Client: Which surface does my nanobody cover? The target is a bacterial protein containing a phosphotyrosine protein phosphatase I domain.

Target sequence: MNLLFICSQNKRRSLTAEKIFNGYNGHRAYSAGTESNSRIKVTPGLLKQADIIFCMEKKHVRRIREKYPDIVDGKKLICLNIHDDYEFMDRELQELLESYVYEYIS

Starting nanobody: EVQLVESGGGLVQPGRSLTLSCAASGSTIEVYKTGWYRQAPGKQRELVAAIFYTRLSYADSVKGRFTISRDNAKNSIYLQMNSLRPEDTALYYCARIRVLTWGASYWGQGTQVTVSS

This is the structural model for those sequences.
Amino acid sequence: MNLLFICSQNKRRSLTAEKIFNGYNGHRAYSAGTESNSRIKVTPGLLKQADIIFCMEKKHVRRIREKYPDIVDGKKLICLNIHDDYEFMDRELQELLESYVYEYIS
Amino acid sequence: EVQLVESGGGLVQPGRSLTLSCAASGSTIEVYKTGWYRQAPGKQRELVAAIFYTRLSYADSVKGRFTISRDNAKNSIYLQMNSLRPEDTALYYCARIRVLTWGASYWGQGTQVTVSS
């Protein structure tokens, strides 16, 4: 499956998720941010190719539903409720992501 | 800092039962994979049992005799060991286990179980 991970700036949480899940059990992982200064900004193309969208927080869910309602309404969307408390590749962040995401990719 | 503290080991006769406990601190245990490893003298450390949400795993050598459980309110896991055999003699470790790789991220110090006449 194609897995899209979304946070605000795509520098820490969602980028960590991309790195640890890409290639696991044959899945492809991508990541993007909702903010204009993001490493990779969310696009219609990224949303369309996703089989599952994982948002770190509810504000990310709201933002993509508001901006791309026609695309997002047809997608499986999971809010992980992981706050911006972690550096890129933080071990606790990695283990938390693994624990929350595993049921969808196993 | 995540810490895991085992207790409940001891000397018991074959056929008897023993319950091991592992109390975690520094992180909630509910969302993580945790379990028990053991190491007998001269042998490699082996997985005994693991729990991850409702998923349970057991080594073949302990299936039907050992039961892992979790108490989220006490932030603890347990290993109920029934019908103990001399070959169950080992140092038993509590561990937090990476979900994708099965490598341990944290270890307890171990509790000794000795099954002998």

Consultant: It covers a mostly helical patch. Numbering each chain sequentially, with no antibody scheme, the target offers a polar stretch of Arg91, Glu92, Gln94, Glu95, Glu98 and Ser99, alongside the aromatic rings of Phe21, Tyr24, Tyr100 and Tyr102. All three binder CDR loops reach it. Every structure and binding effect we discuss is a computed prediction, and none is an experimental measurement. Each mutant is built from, and compared with, the best design so far, which I call the reference.

Client: Could changing the binder's Arg96 to His and Val99 to His cost it some of its grip?

Consultant: Yes, the predicted grip loosens greatly. Both sit in CDR3. In the reference, Arg96 forms salt bridges with target Glu92 and Glu95, while Val99 lies against target Glu98 and Tyr102 and hydrogen-bonds to that glutamate through its backbone. The mutant has no reliable modelled pose. Histidine is shorter than arginine and mostly neutral, and it is bulkier than valine, so either replacement could be responsible.

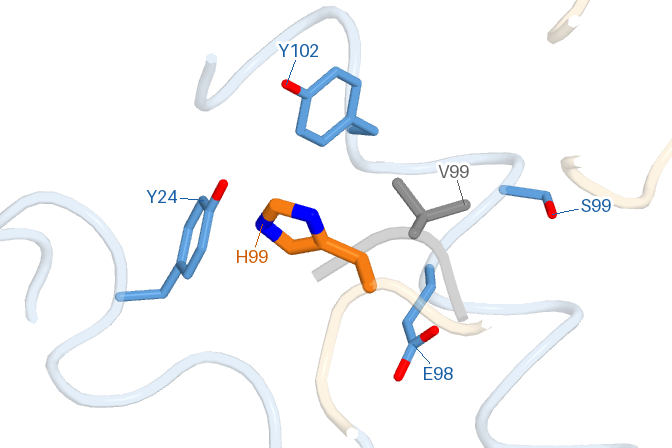
Binder Val99 to His, laid onto the reference pose near target Glu98 and Tyr102, with the old side chain gray, the new one orange and target residues blue. Here and below, any dashes link polar atoms that lie close in one sampled model; the text counts only contacts that most of the models share.

Client: How would you describe the impact of binder Val99 to Phe?

Consultant: Most likely very negative, according to the prediction. Valine fits against target Glu98 and Tyr102, whereas the phenylalanine mutant cannot be placed with confidence. I infer that this spot suits a compact side chain better than a large ring.

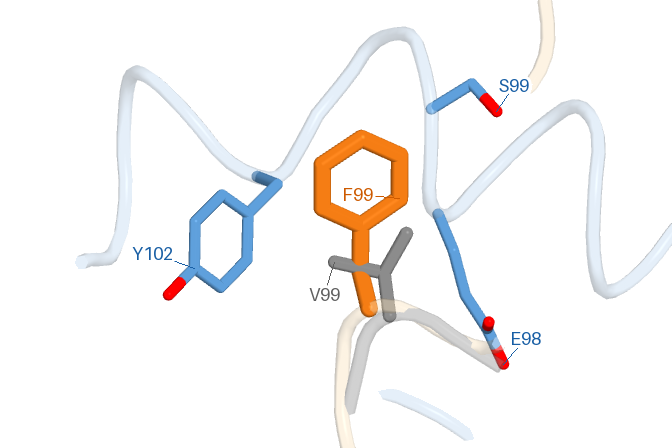
Binder Val99 to Phe, beside target Glu98, Ser99 and Tyr102.

Client: What is your best estimate for binder Thr34 to Met: does it strengthen, weaken or preserve binding?

Consultant: It strengthens it, by this estimate, and Met34 enters the reference. Neither residue at this CDR1 position keeps a steady contact with the target, so the contacts don't explain the gain. The longer, nonpolar methionine might improve packing within the nanobody, but that is a guess.

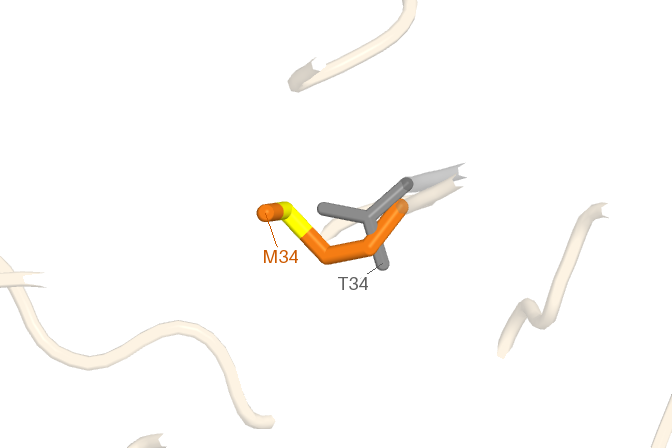
Binder Thr34 to Met, with no target residue near enough to be drawn.

Client: Is binding enhanced by changing the binder's Val31 to Ile?

Consultant: Yes, predicted binding is enhanced, and Ile31 is carried forward. This CDR1 residue keeps its backbone hydrogen bond to target Ser99 and its contact with target Tyr100, and now also rests against that serine. Elsewhere, binder Tyr53 gains a hydrogen bond to the serine's backbone, while binder Tyr32 loses touch with target Leu96. The extra carbon may help the loops settle against the helix.

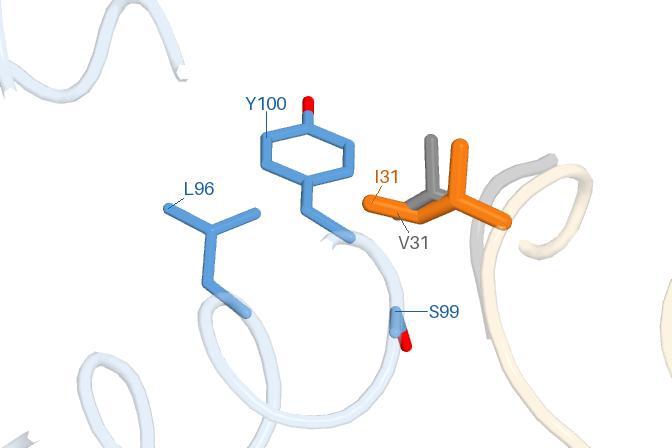
Binder Val31 to Ile, beside target Leu96, Ser99 and Tyr100.

Client: Binder Arg96 to Ile: keep or toss?

Consultant: Toss; computed binding worsens sharply. Arginine pairs with target Glu92 and Glu95, and with isoleucine no dependable pose emerges. A short hydrocarbon offers nothing to two neighbouring carboxylates, which suggests that the long, positive side chain helps anchor the binder.

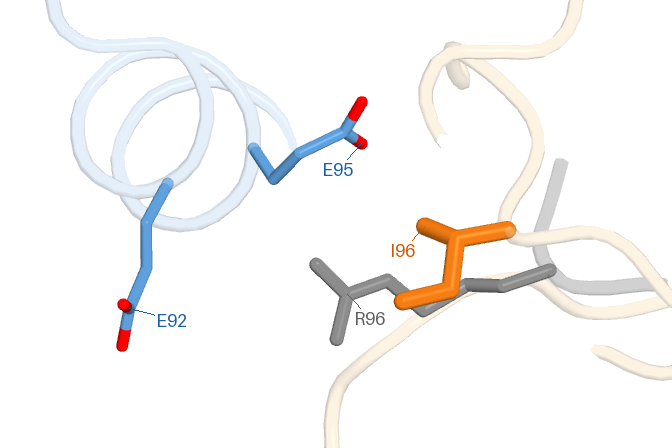
Binder Arg96 to Ile, with target Glu92 and Glu95.

Client: Assess whether binder Phe52 to Asn, together with Arg96 to Asn, damages binding.

Consultant: It does; modelled binding suffers badly. In the reference, Phe52 in CDR2 lies against target Ser99 and Tyr102, and Arg96 holds its two glutamates. The mutant's placement is uncertain. It gives up an aromatic surface and a positive charge at once, so this pair cannot tell us what each costs.

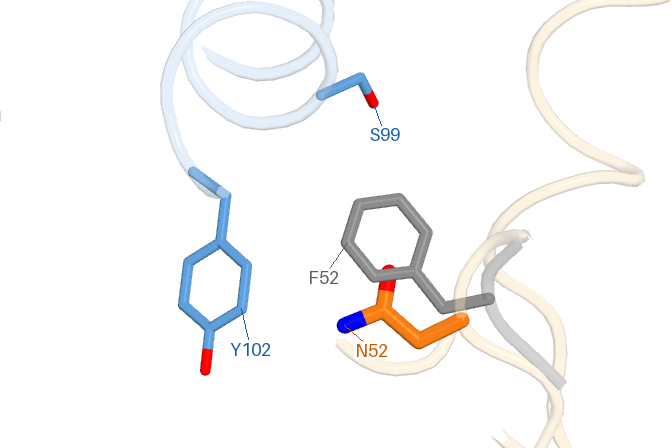
Binder Phe52 to Asn, laid onto the reference pose beside target Ser99 and Tyr102.

Client: Could Tyr53 to Phe cost the binder some of its hold?

Consultant: Yes, the hold is expected to loosen. This CDR2 tyrosine hydrogen-bonds to the backbone of target Ser99, whereas phenylalanine only grazes that residue. The two side chains differ by just a hydroxyl, so the lost bond is the likely cause. The reference keeps tyrosine.

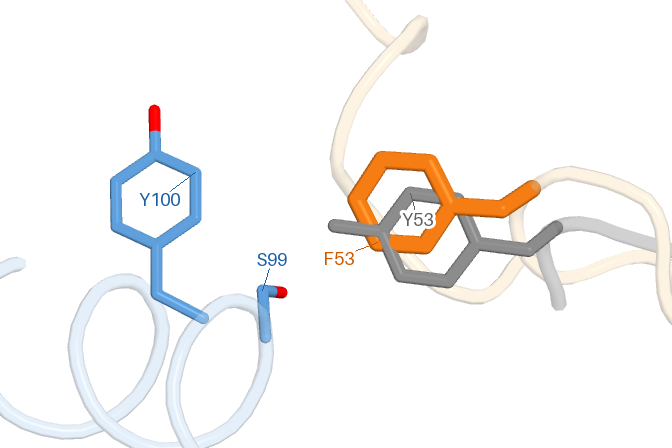
Binder Tyr53 to Phe, near target Ser99 and Tyr100.

Client: What impact would you expect from binder Ser105 to Asp?

Consultant: A strongly negative one is predicted. Serine, in CDR3, hydrogen-bonds to target Glu95. Aspartate touches target Arg91, but loses that bond and puts its negative charge close to the glutamate. Repulsion probably outweighs anything the nearby arginine offers.

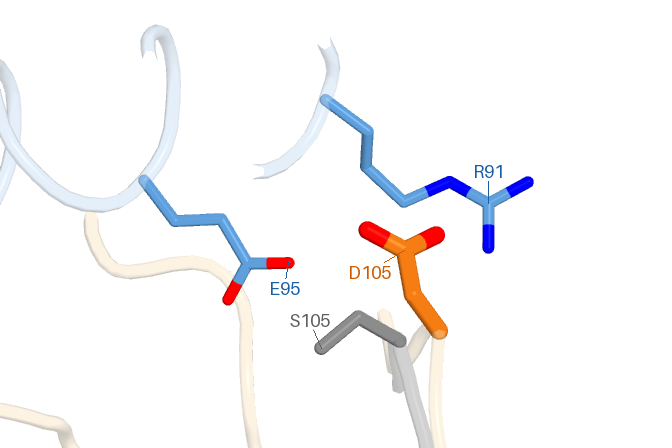
Binder Ser105 to Asp, with target Arg91 and Glu95.

Client: Would you estimate that binder Glu30 to Gly plus Arg55 to Thr strengthens, weakens or preserves binding?

Consultant: Strengthens, by the computed estimate, and both replacements join the reference. Position 30, in CDR1, has no lasting target contact before or after. In CDR2, Arg55 leans on target Tyr102, and threonine gives that up, so the contacts don't account for the improvement. Glycine may let its loop relax, but neither replacement can take the credit alone.

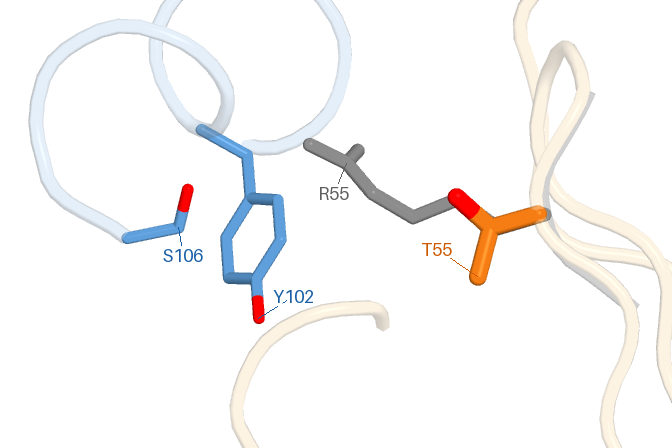
Binder Arg55 to Thr, near target Tyr102 and Ser106.

Client: Does the mutant with binder Arg98 to Asn show enhanced binding?

Consultant: No, predicted binding is greatly diminished. This CDR3 arginine forms a salt bridge with target Glu98, hydrogen-bonds to target Gln94, and lies along target Glu95 and Arg91, despite the latter's like charge. With asparagine there is no trustworthy pose. It presumably lacks the reach and charge to tie those residues together.

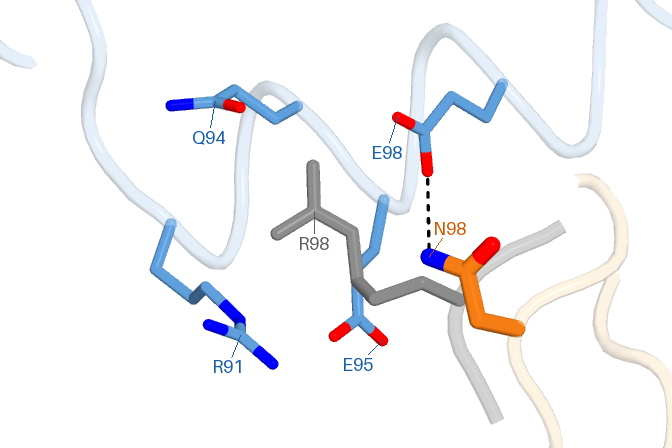
Binder Arg98 to Asn, among target Arg91, Gln94, Glu95 and Glu98.

Client: Binder Leu100 to Trp: keep or toss, binding-wise?

Consultant: Toss; modelled binding is far worse. Leucine, in CDR3, nestles among target Phe21, Tyr24, Glu98 and Tyr102. Tryptophan touches the same residues, and binder Tyr106 gains packing against target Glu92. However, binder Val99 loses both its backbone hydrogen bond and its packing with target Glu98. The large ring seems to fit only by displacing its neighbour.

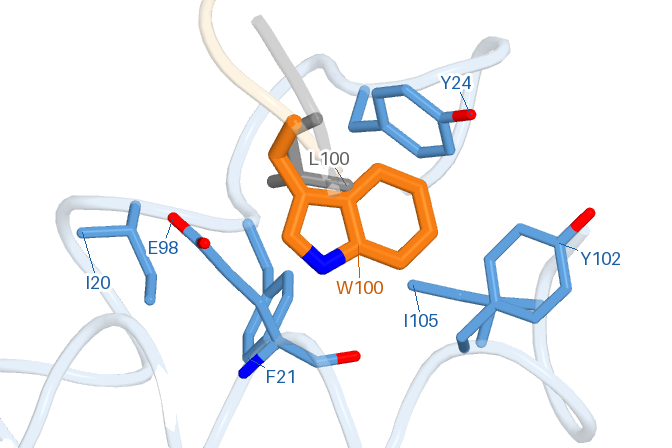
Binder Leu100 to Trp, with target residues including Phe21, Tyr24, Glu98 and Tyr102.

Client: Assess whether binder Arg98 to Ser harms binding.

Consultant: It does; binding suffers heavily in the prediction. Serine manages a hydrogen bond to target Glu98, but the salt bridge goes, as do arginine's contacts with target Arg91, Gln94 and Glu95. Binder Val99 also stops packing against target Glu98. Binder Ser105 and Tyr106 pick up contacts with target Arg91, but apparently these cannot make up for the arginine.

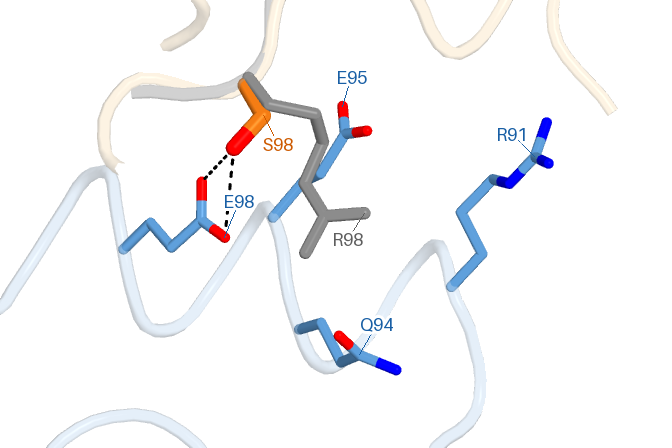
Binder Arg98 to Ser, among target Arg91, Gln94, Glu95 and Glu98.

Client: Could Val99 to Ile cost the binder some grip?

Consultant: Yes, the computed grip loosens. Isoleucine keeps valine's backbone hydrogen bond to target Glu98 and its packing against target Glu98 and Tyr102, and adds a contact with target Ser99. No lost contact explains the result. Perhaps even one extra carbon is awkward here, although the same replacement is favored at binder position 31.

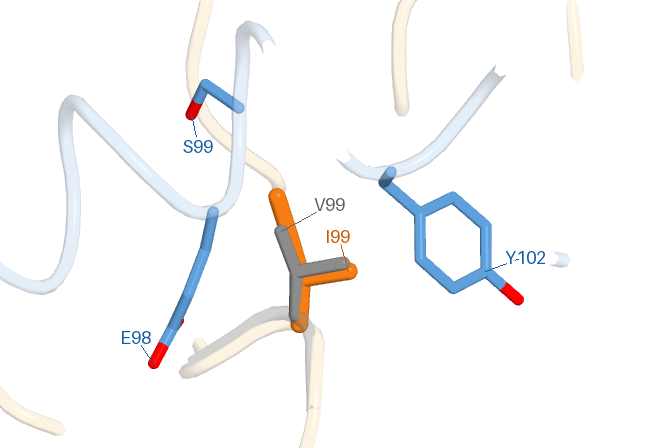
Binder Val99 to Ile, beside target Glu98, Ser99 and Tyr102.

Client: How would you describe the effect of binder Leu100 to Asp?

Consultant: Severely negative, going by the prediction. Leucine's place among target Phe21, Tyr24, Glu98 and Tyr102 has no clear counterpart in the mutant, whose pose is unresolved. Aspartate would have to shed water to sit among those rings, and would face a glutamate there. Both costs plausibly contribute.

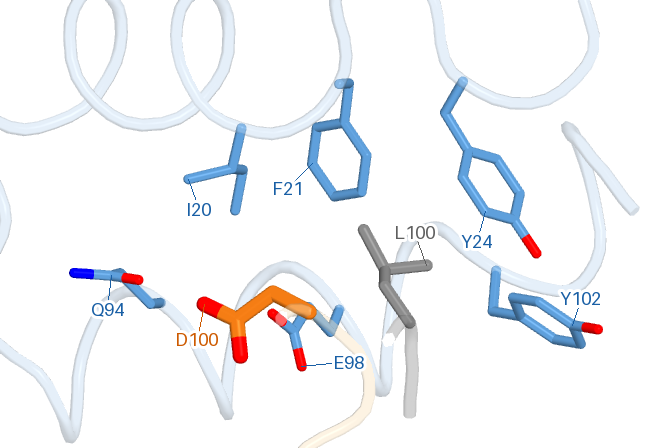
Binder Leu100 to Asp, laid onto the reference pose near target Phe21, Tyr24, Glu98 and Tyr102.

Client: Give me your best estimate for binder Tyr106 to Asn: stronger, weaker or the same?

Consultant: Much weaker, by this estimate. Tyrosine, at the end of CDR3, hydrogen-bonds to target Glu92, while asparagine bonds to target Arg91. Binder Ser105 also switches its hydrogen bond from target Glu95 to that arginine. I infer that the partner matters: the shorter side chain leaves this end of the loop without its links to the two glutamates.

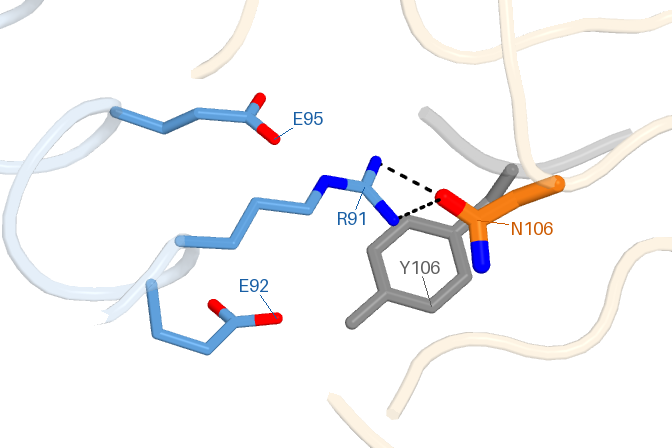
Binder Tyr106 to Asn, with target Arg91, Glu92 and Glu95.

Client: Is binding enhanced by binder Arg96 to Asn on its own?

Consultant: No, it is predicted to fall steeply. In place of a complex with salt bridges to target Glu92 and Glu95, there is no convincing arrangement. Binder Phe52 is intact this time, so this replacement is enough for a large loss in the current reference. Like isoleucine, asparagine is short and uncharged, which suggests that polarity alone cannot stand in for arginine.

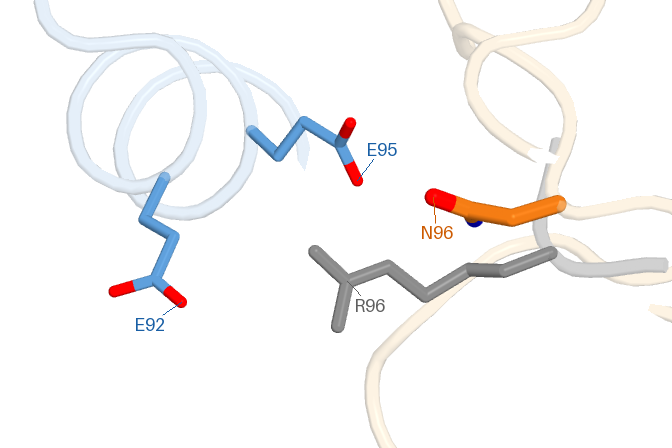
Binder Arg96 to Asn, with target Glu92 and Glu95.

Client: Keep or toss binder Arg98 to Gly?

Consultant: Toss; expected binding drops a long way. Glycine removes the side chain that meets target Arg91, Gln94, Glu95 and Glu98, and the binder finds no well-defined position. Added loop flexibility may contribute, but the missing reach and charge would explain the asparagine and serine mutants too.

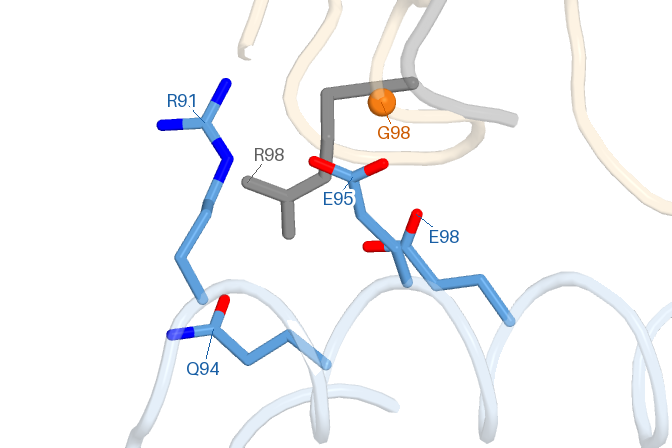
Binder Arg98 to Gly, among target Arg91, Gln94, Glu95 and Glu98.

Client: Assess whether binder Val99 to Tyr damages binding.

Consultant: It does; predicted binding suffers greatly. Tyrosine keeps valine's contacts with target Glu98 and Tyr102, including the backbone bond, and also reaches target Tyr24. Around it, the interface shifts. Binder Leu100 trades target Tyr102 for Ile20, binder Ile31 loses target Tyr100, and binder Tyr53 gains contacts with target Ser99 and Tyr102. As with the other larger residues here, bulk probably disturbs the fit.

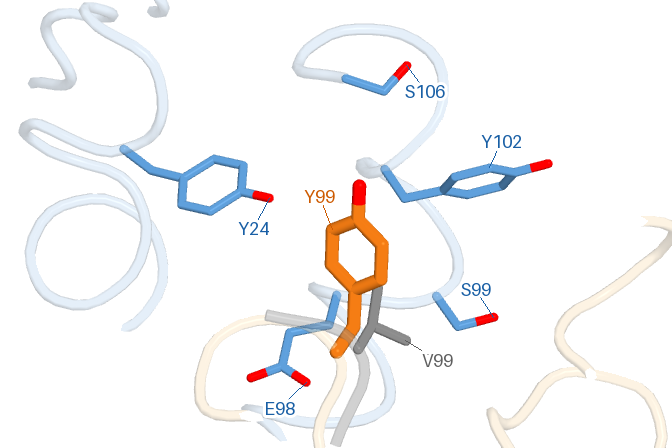
Binder Val99 to Tyr, near target Tyr24, Glu98, Ser99 and Tyr102.

Client: Which design comes out best overall?

Consultant: The reference carrying Glu30 to Gly, Val31 to Ile, Thr34 to Met and Arg55 to Thr. It is predicted to bind far better than the start, and its interface is modelled with confidence.

Its sequence is: EVQLVESGGGLVQPGRSLTLSCAASGSTIGIYKMGWYRQAPGKQRELVAAIFYTTLSYADSVKGRFTISRDNAKNSIYLQMNSLRPEDTALYYCARIRVLTWGASYWGQGTQVTVSS

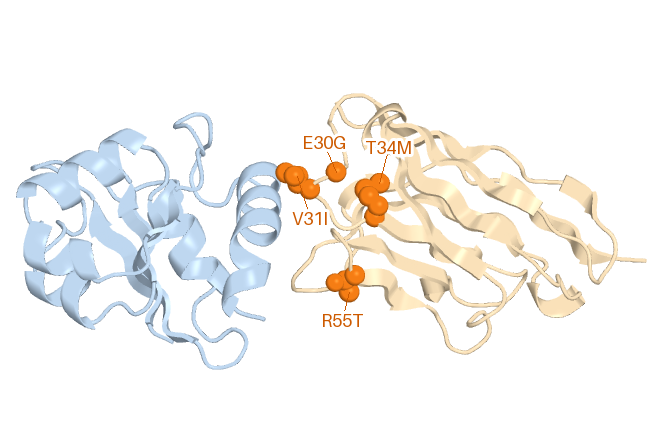
The whole final complex, with the target pale blue, the binder pale orange and the side chains that differ from the start as orange spheres.

Client: So what does this target want from a binder?

Consultant: The predictions favor a CDR3 that answers the target's glutamates. That means long, positive arginines at binder position 96, for target Glu92 and Glu95, and at binder position 98, for target Glu98. Binder Ser105 and Tyr106 support them with hydrogen bonds to the same acidic stretch. Toward the target's aromatic patch, the preference is for modest hydrophobic side chains, binder Val99 and Leu100.

In the binder's other loops, the predictions favor Ile31 for packing and Tyr53 for its hydroxyl. Phe52 supplies an aromatic contact, though its own contribution is not isolated. Met34 and the pair of Gly30 and Thr55 are favored without steady target contacts.

They argue against shortening or neutralizing either arginine, placing negative charge at binder positions 100 or 105, enlarging binder residues 99 or 100, and trading binder Tyr106 for a short amide. An added contact deserves caution whenever it pulls neighbouring residues away from their partners.